The target was a DUF424 domain-containing protein from Archaea. The site examined here was built mostly from beta strands, bordered by loops and helices, and it offered a mixture of hydrophobic, polar and charged side chains.

Target sequence: MYLKIHKTGPQEVVALCDEELIGKTLEENKFQLKISERFYKGEELSEDKIINILKSMGNLNIVGDKSVELALKIGIISEEDIIKIKGVPHVQVISF

The binder was a nanobody of 118 residues, numbered sequentially along the chain rather than by an antibody scheme.

Starting sequence: QVQLVETGGGLVQAGGSLRLSCATSGFSIRYYILGWYRQAPGKERELVASISPDGSTNYADSVKGRFTISRDNAKNTISLEMNSLKPDDTAVYYCNIRGVGGSGYSNWGQGTQVTVSS

Structure prediction before any mutation:
């Protein structure tokens, strides 16, 4: 899993992605998800570090079976927020 | 399955009003940027209005003061209230949902025709 932290002014967004998905564009009907290296290719971290970052951050963007399963397991996302595109799960969470 | 369906288009006299609605299903819209775009014959698709998850809005100069975008996260709906309509507002109107922060997610509706007669 790759983890990348993006800083956009006062807010930060964590991108968590399964490694094999990097560079893919998923299209299904009128849906598109671009899994760009610029946004998703971050660092390979230990699972414990990933969990600590995910629990401490309010703005999350998570893609892939492994990444979404981890986020579900630790209770930081809701199943109702998950979108699947070509069988690949994606979720976005935002804190205001 | 994720779906976006526009309704509320039609024929209206100049100076009239319409309210467009975009019903979404299959997921929660609360964390997405929501927008309305339009495309007139022979023109490029253009942004009309957008609304961020925090409620911040953005409008094209040509519609400011006449159009109002809103979101209802509980009903999973996006609306565009269009007042003081002009013939130049004639177009197909599309609802759009995008991820924030450059995530690369996007989704479009099928479009609804708005025709403003002079």
């Amino acid at each position: 899993m790759y983890l990348k932290i993006h800083k956009t002014g006062p807010q930060e967004v964590v991108a968590l992605c399964d490694e094999e998905l990097i560079g893919k564009t998923l299209e299904e009907n009128k849906f598109q998800l671009k899994i760009s290296e610029r946004f998703y290719k971050g660092e390979e971290l230990s699972e414990d570090k990933i969990i600590n970052i995910l629990k401490s951050m309010g703005n999350l963007n998570i893609v892939g079976d492994k990444s979404v399963e981890l986020a579900l397991k630790i209770g930081i996302i809701s199943e109702e927020d998950i979108i699947k595109i070509k069988g690949v799960p994606h979720v976005q969470v935002i804190s205001f | 399955q994720v779906q976006l369906v526009e309704t509320g288009g039609g024929l209206v006299q100049a100076g009239g009003s319409l309210r467009l609605s975009c019903a979404t299903s299959g997921f929660s819209i609360r964390y997405y940027i929501l927008g309305w775009y339009r495309q007139a014959p022979g023109k490029e698709r253009e942004l009309v209005a957008s609304i961020s998850p925090d409620g911040s809005t953005n409008y094209a100069d040509s519609v400011k003061g006449r159009f109002t975008i809103s979101r209802d996260n509980a009903k999973n709906t996006i609306s565009l209230e269009m007042n003081s309509l002009k013939p130049d507002d004639t177009a197909v109107y599309y609802c759009n949902i995008r991820g924030v922060g450059g995530s690369g997610y996007s989704n479009w509706g099928q479009g609804t025709q708005v025709t403003v007669s002079s």

All structures, and all judgments of whether a mutation helped binding, came from computation rather than measurement. Each variant was made from, and compared with, the best design so far, called the reference. Mutations always refer to the binder. The first reference was the starting nanobody, which could not be placed on the target with confidence.

Following Gly99Asp in CDR3, the complex was predicted to be about as stable as before. Neither glycine nor aspartate gave a reliable binding mode, so the added charge had no identifiable partner. The mutation was not kept.

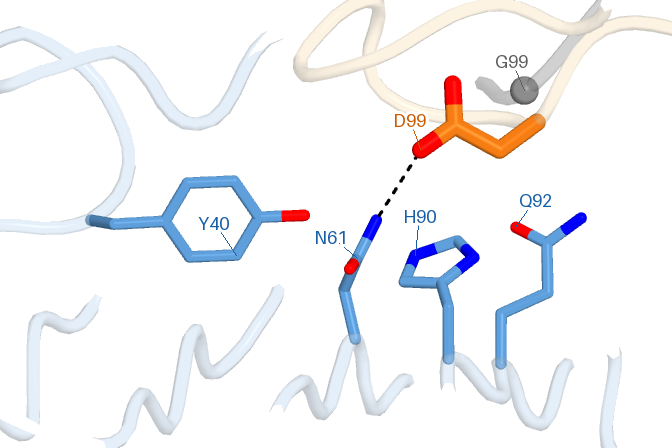
Gly99Asp near target Tyr40, Asn61, His90 and Gln92, with the old side chain in gray, the new one in orange and target residues in blue. Dashes in these pictures mark polar contacts in a single prediction; only those that persist from model to model count as bonds in the text.

The model suggested that Tyr31His in CDR1 left affinity higher than before. A defined complex now appeared, in which His31 lay against target Gln92, Val93 and Ile94. Its backbone hydrogen-bonded to Gln92 and its side chain to the backbone of Ile94. The compact imidazole probably suited this strand because it could pack and hydrogen-bond at close range, whereas tyrosine holds its polar group farther out. This variant became the reference.

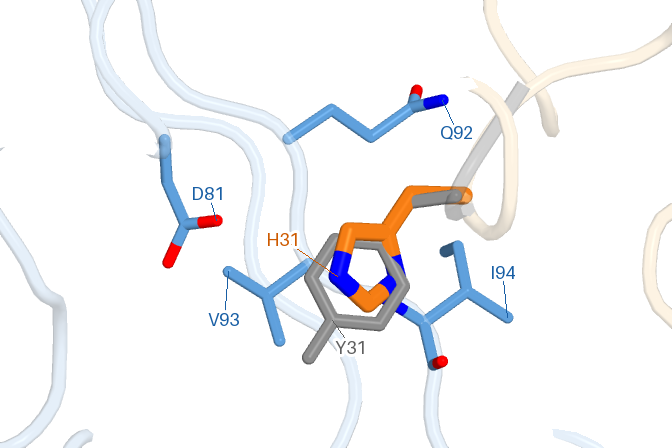
Tyr31His with target Asp81, Gln92, Val93 and Ile94.

Per the model, binding after Phe27Gly/His31Leu/Gly101Met moved sharply downward, and no dependable placement remained. Binder Phe27 had rested on target Ile83, His31 had held the strand around Val93, and Gly101 had grazed target Phe39. Glycine removed an aromatic ring and leucine could not supply a side-chain hydrogen bond. Either loss was a plausible cause, but neither could be separated from the other or from the methionine.

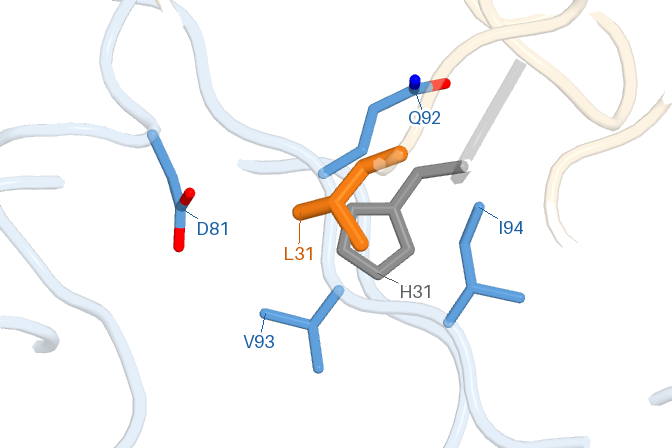
His31Leu with target Asp81, Gln92, Val93 and Ile94.

In the Gly26Tyr variant, predicted recognition of the target was much poorer than in the reference. This CDR1 glycine had made no lasting contact, yet with tyrosine the binding mode became uncertain. The contacts offered no explanation, and the reference stood.

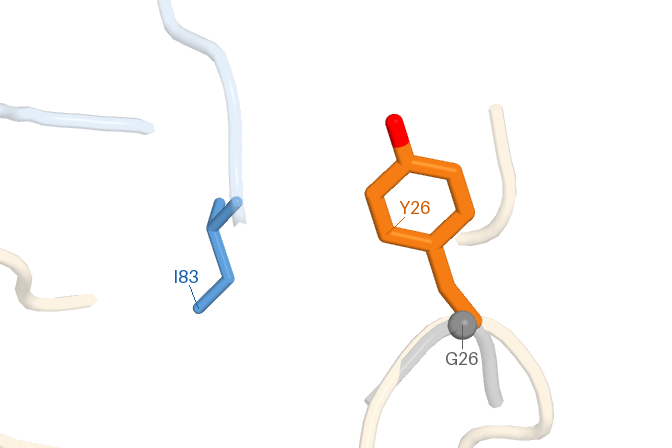
Gly26Tyr near target Ile83.

Computed affinity after Gly101Tyr was essentially unchanged. Where glycine had only brushed target Phe39, tyrosine lay against Val13, Phe39, Asn59 and Ile94 and hydrogen-bonded to Asn59. Meanwhile binder Tyr105 lost its contact with target Ile85, which may have offset the gain. The mutation was set aside.

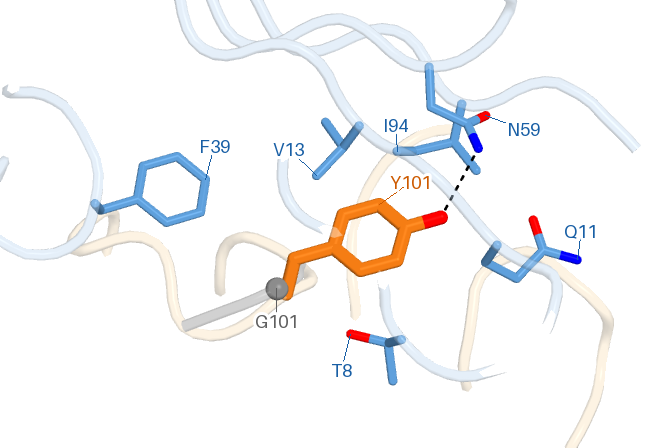
Gly101Tyr with target Thr8, Gln11, Val13, Phe39, Asn59 and Ile94.

Given Gly101Arg/Gly102Val, the variant was expected to fall far short of the reference. Both glycines had lightly touched target Phe39, and their replacement left no convincing complex. Position 101 had already accepted a large ring, so size there was an unlikely explanation. The positive charge may have been unwelcome, or the loop may have needed the flexibility of Gly102.

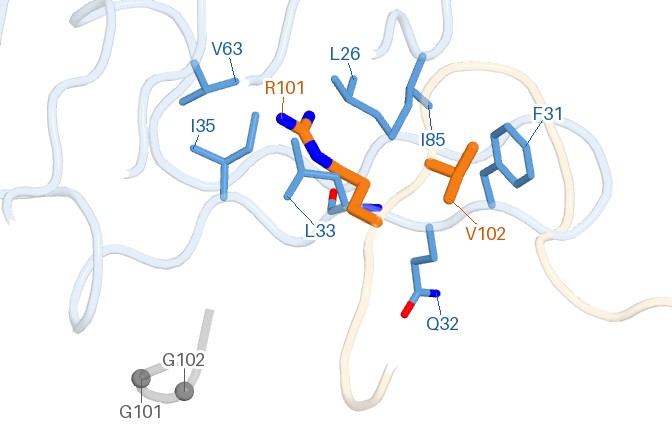
Gly101Arg/Gly102Val laid onto the earlier design's pose, with target residues including Phe31, Gln32, Leu33 and Ile35.

Following Gly101Tyr/Gly104Gln/Tyr105Phe, the modelled complex was more stable. Tyr101 exchanged the glycine's faint contact for packing on target Thr8, Gln11, Val13, Asn59 and Ile94. Gln104 kept the main-chain hydrogen bond to target Lys34 and also lay against that residue. Tyr105 had contacted target Ile83, Ile85 and His90, and Phe105 added Phe31 and Leu33, a largely hydrophobic setting suited to a ring without a hydroxyl. Binder Ser103 also gained a hydrogen bond to target Asn61. Since Gly101Tyr alone had been neutral, the gain probably required at least one of its companions. All three were carried forward.

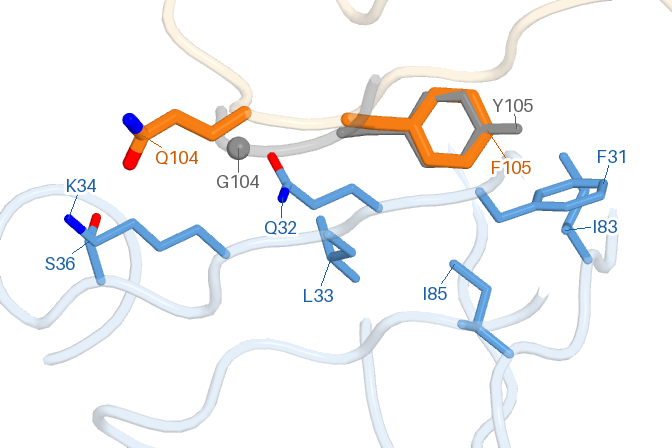
Tyr105Phe and Gly104Gln with target residues including Phe31, Leu33, Lys34, Ile83 and Ile85.

The model suggested that Phe27Thr/Asp54Leu/Tyr101Trp left affinity far lower, with no trustworthy binding mode. Threonine removed the ring that had covered target Ile83, and tryptophan enlarged the one fitted between target Thr8 and Ile94. Asp54, in CDR2, had made only marginal contact with target Phe96. The blame could not be assigned, although this was another failure that involved losing the ring at 27.

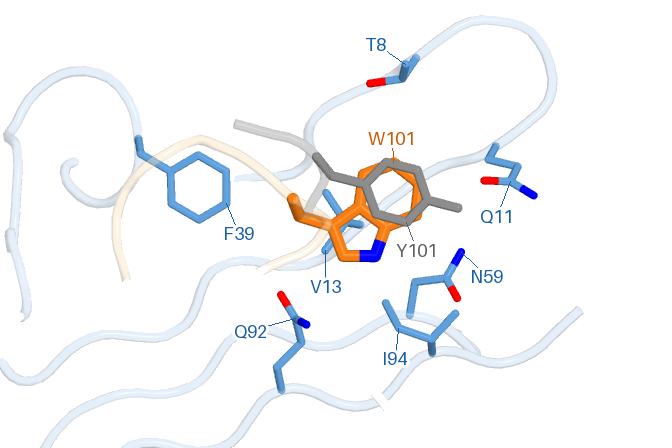
Tyr101Trp with target residues including Thr8, Gln11, Val13, Asn59 and Ile94.

Per the model, binding after Gly26Tyr, now tried on the remodelled CDR3, moved upward. Glycine had skimmed target Ile82, and tyrosine made no persistent contact of its own. However, binder Phe27 gained packing on target Phe31, and binder Asn107 hydrogen-bonded to the backbone of target Lys30. The benefit therefore seemed indirect, perhaps a resettling of the loops. A mutation that had been strongly unfavorable in one background was useful in another, and it entered the reference.

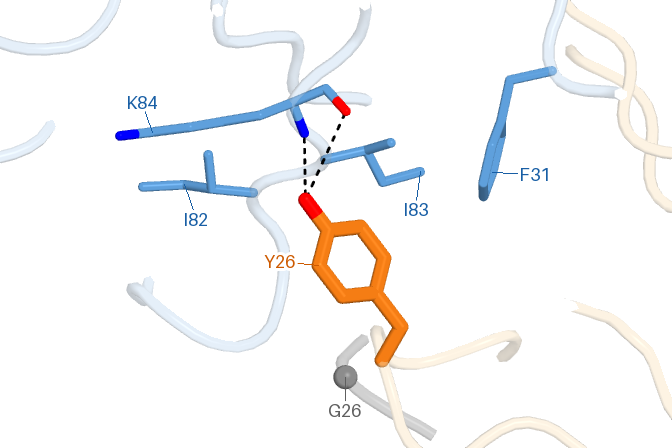
Gly26Tyr with target Phe31, Ile82, Ile83 and Lys84.

In the Ser28Glu variant, predicted recognition roughly equalled that of the reference. The serine had shared a main-chain hydrogen bond with target Glu80, while glutamate had no consistent partner. That bond at the edge of the site appeared dispensable, and serine was retained.

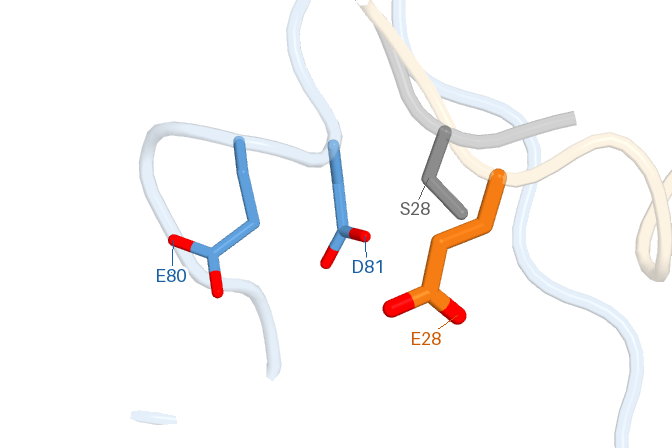
Ser28Glu near target Glu80 and Asp81.

Computed affinity after Arg30Tyr/Tyr32Asn was greatly reduced, and the nanobody lost its defined position. Arg30 had formed salt bridges with target Glu80 and Asp81, and Tyr32 had lain on target Gln92. The pair of mutations removed both a complementary charge and a broad packing surface, and either could have mattered.

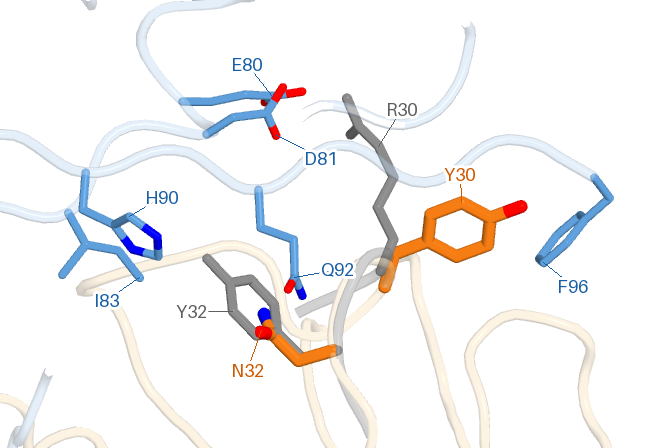
Arg30Tyr/Tyr32Asn laid onto the earlier design's pose, with target residues including Glu80, Asp81 and Gln92.

Given Asp54Met/Ser106Leu, the variant was expected to bind much more weakly than the reference. Methionine packed on target Phe96 as aspartate had, and leucine preserved the serine's main-chain hydrogen bond with target Gln32. Elsewhere, binder Gln1, Leu4 and Ser28 gained contacts with target Asn29, Phe31 and Glu80, respectively. Tyr101, however, lost target Thr8, and Asn107 lost its bond to target Lys30. This suggested a shifted binder whose new peripheral contacts did not make up for those lost from CDR3.

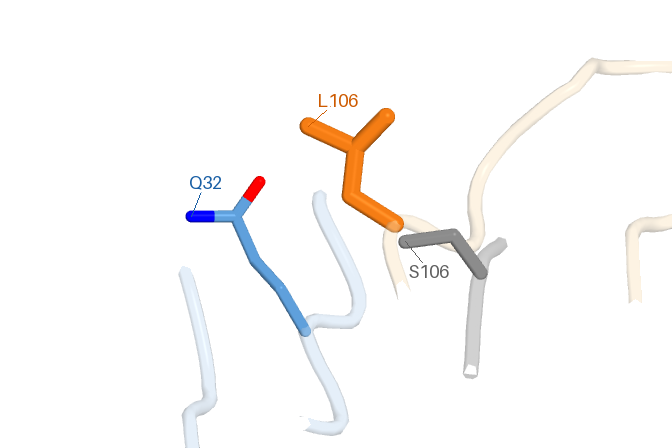
Ser106Leu with target Gln32.

Following Pro53Glu/Ser103Val, the complex was predicted to be far less stable, and its geometry became unreliable. Pro53 had rested on target Phe96, while Ser103 had packed on target Phe39 and hydrogen-bonded to Asn61. Glutamate put a charge where an aromatic ring had been the partner, and valine lacked the hydroxyl for that bond. Their separate effects remained unknown.

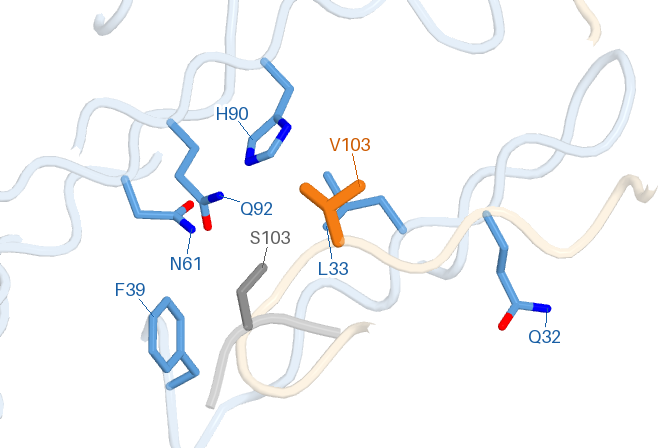
Ser103Val laid onto the earlier design's pose, with target residues including Phe39, Asn61 and Gln92.

The model suggested that Phe105Tyr left affinity much lower than before. Both rings contacted target Phe31, Leu33, Ile83, Ile85 and His90. With tyrosine, though, binder Phe27 lost target Phe31 and Asn107 lost its bond to target Lys30. Earlier references had accommodated Tyr105, but its hydroxyl was probably costly in this hydrophobic patch and may have displaced neighboring contacts. This single reversion supported a real contribution from Phe105, which stayed.

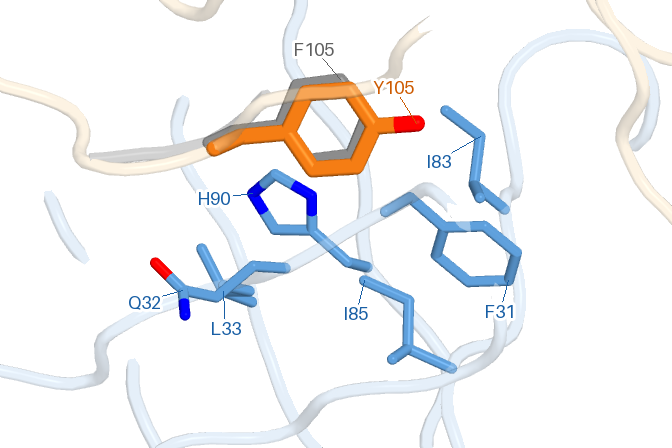
Phe105Tyr with target Phe31, Leu33, Ile83, Ile85 and His90.

Per the model, binding after Phe27Tyr/Pro53Ala moved upward. Tyr27 covered target Phe31 and Ile83 just as phenylalanine had, and Ala53 took over the proline's contact with target Phe96. The partners were unchanged, so they neither explained the gain nor showed which mutation produced it. Both were adopted.

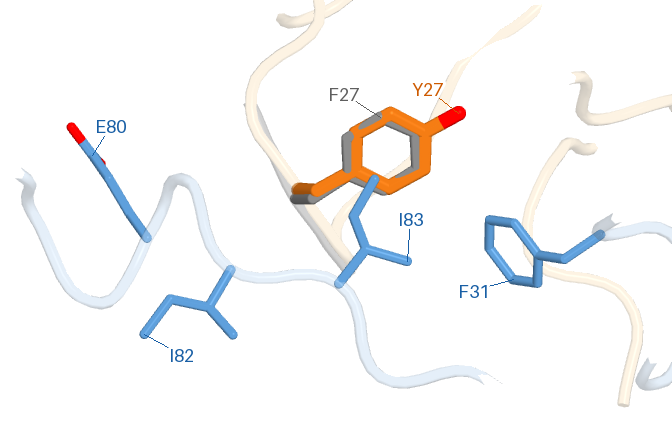
Phe27Tyr with target Phe31, Glu80, Ile82 and Ile83.

In the Tyr32His variant, predicted recognition was far poorer, with no credible placement on the target. Tyr32 had packed on target Gln92, and the smaller, more polar histidine presumably could not replace that surface. This agreed with the earlier failure involving Asn32. The very exchange that had helped at position 31 was harmful one residue away.

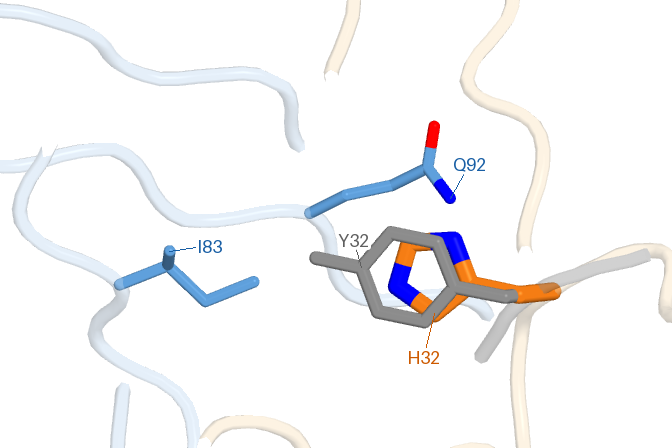
Tyr32His laid onto the earlier design's pose, with target Ile83 and Gln92.

Computed affinity after Arg30Thr was reduced. In this reference the arginine only just reached target Asp81, and threonine made no regular contact at all. Binder Tyr26 also lost the packing it had by then acquired on target Ile83. A long, positive side chain may have helped hold CDR1 near the acidic residues even without a steady salt bridge, and arginine was kept.

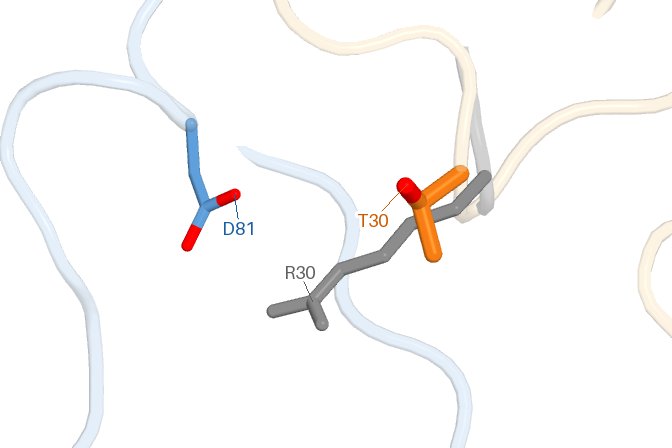
Arg30Thr near target Asp81.

The best design overall therefore carried Gly26Tyr/Phe27Tyr/Tyr31His/Pro53Ala/Gly101Tyr/Gly104Gln/Tyr105Phe. It was predicted to bind far better than the starting nanobody, although its interface was modelled with only moderate confidence. In it, Tyr26 lay on target Phe31 and Ile83 and hydrogen-bonded to the backbone of Lys84.

Final sequence: QVQLVETGGGLVQAGGSLRLSCATSYYSIRHYILGWYRQAPGKERELVASISADGSTNYADSVKGRFTISRDNAKNTISLEMNSLKPDDTAVYYCNIRGVYGSQFSNWGQGTQVTVSS

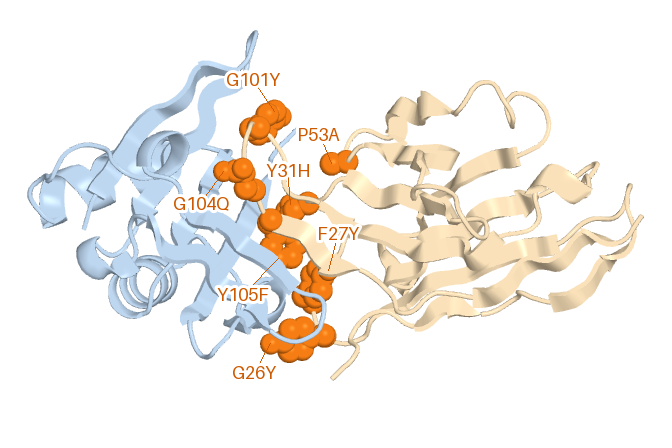
The whole final complex, with the target in pale blue, the binder in pale orange and side chains that differ from the start as orange spheres.

The predictions favored a binder that covered the hydrophobic patch around target Phe31, Ile83 and Ile85 with aromatic rings: phenylalanine at 105, a ring at 27 and, once CDR3 had been remodelled, tyrosine at 26. Along target Gln92 to Ile94, they favored the compact, hydrogen-bonding His31 beside the larger Tyr32, with Val100 also packing there. Tyr101 covered the surface around target Val13, though it brought no gain alone. Main-chain hydrogen bonds from binder positions 104, 106 and 108 secured target Lys34, Gln32 and Lys30, supported by side-chain bonds from Ser103 and Asn107. Arginine was preferred at 30, near the target's acidic residues.

The clearest things to avoid, according to the predictions, were a hydroxyl on the ring at 105, a smaller polar residue at 32 and loss of Arg30. Removing the ring at 27, placing charge at 53 or 101, and introducing hydrophobic side chains at 54, 102, 103 or 106 were also suspect, but were tested only alongside other mutations.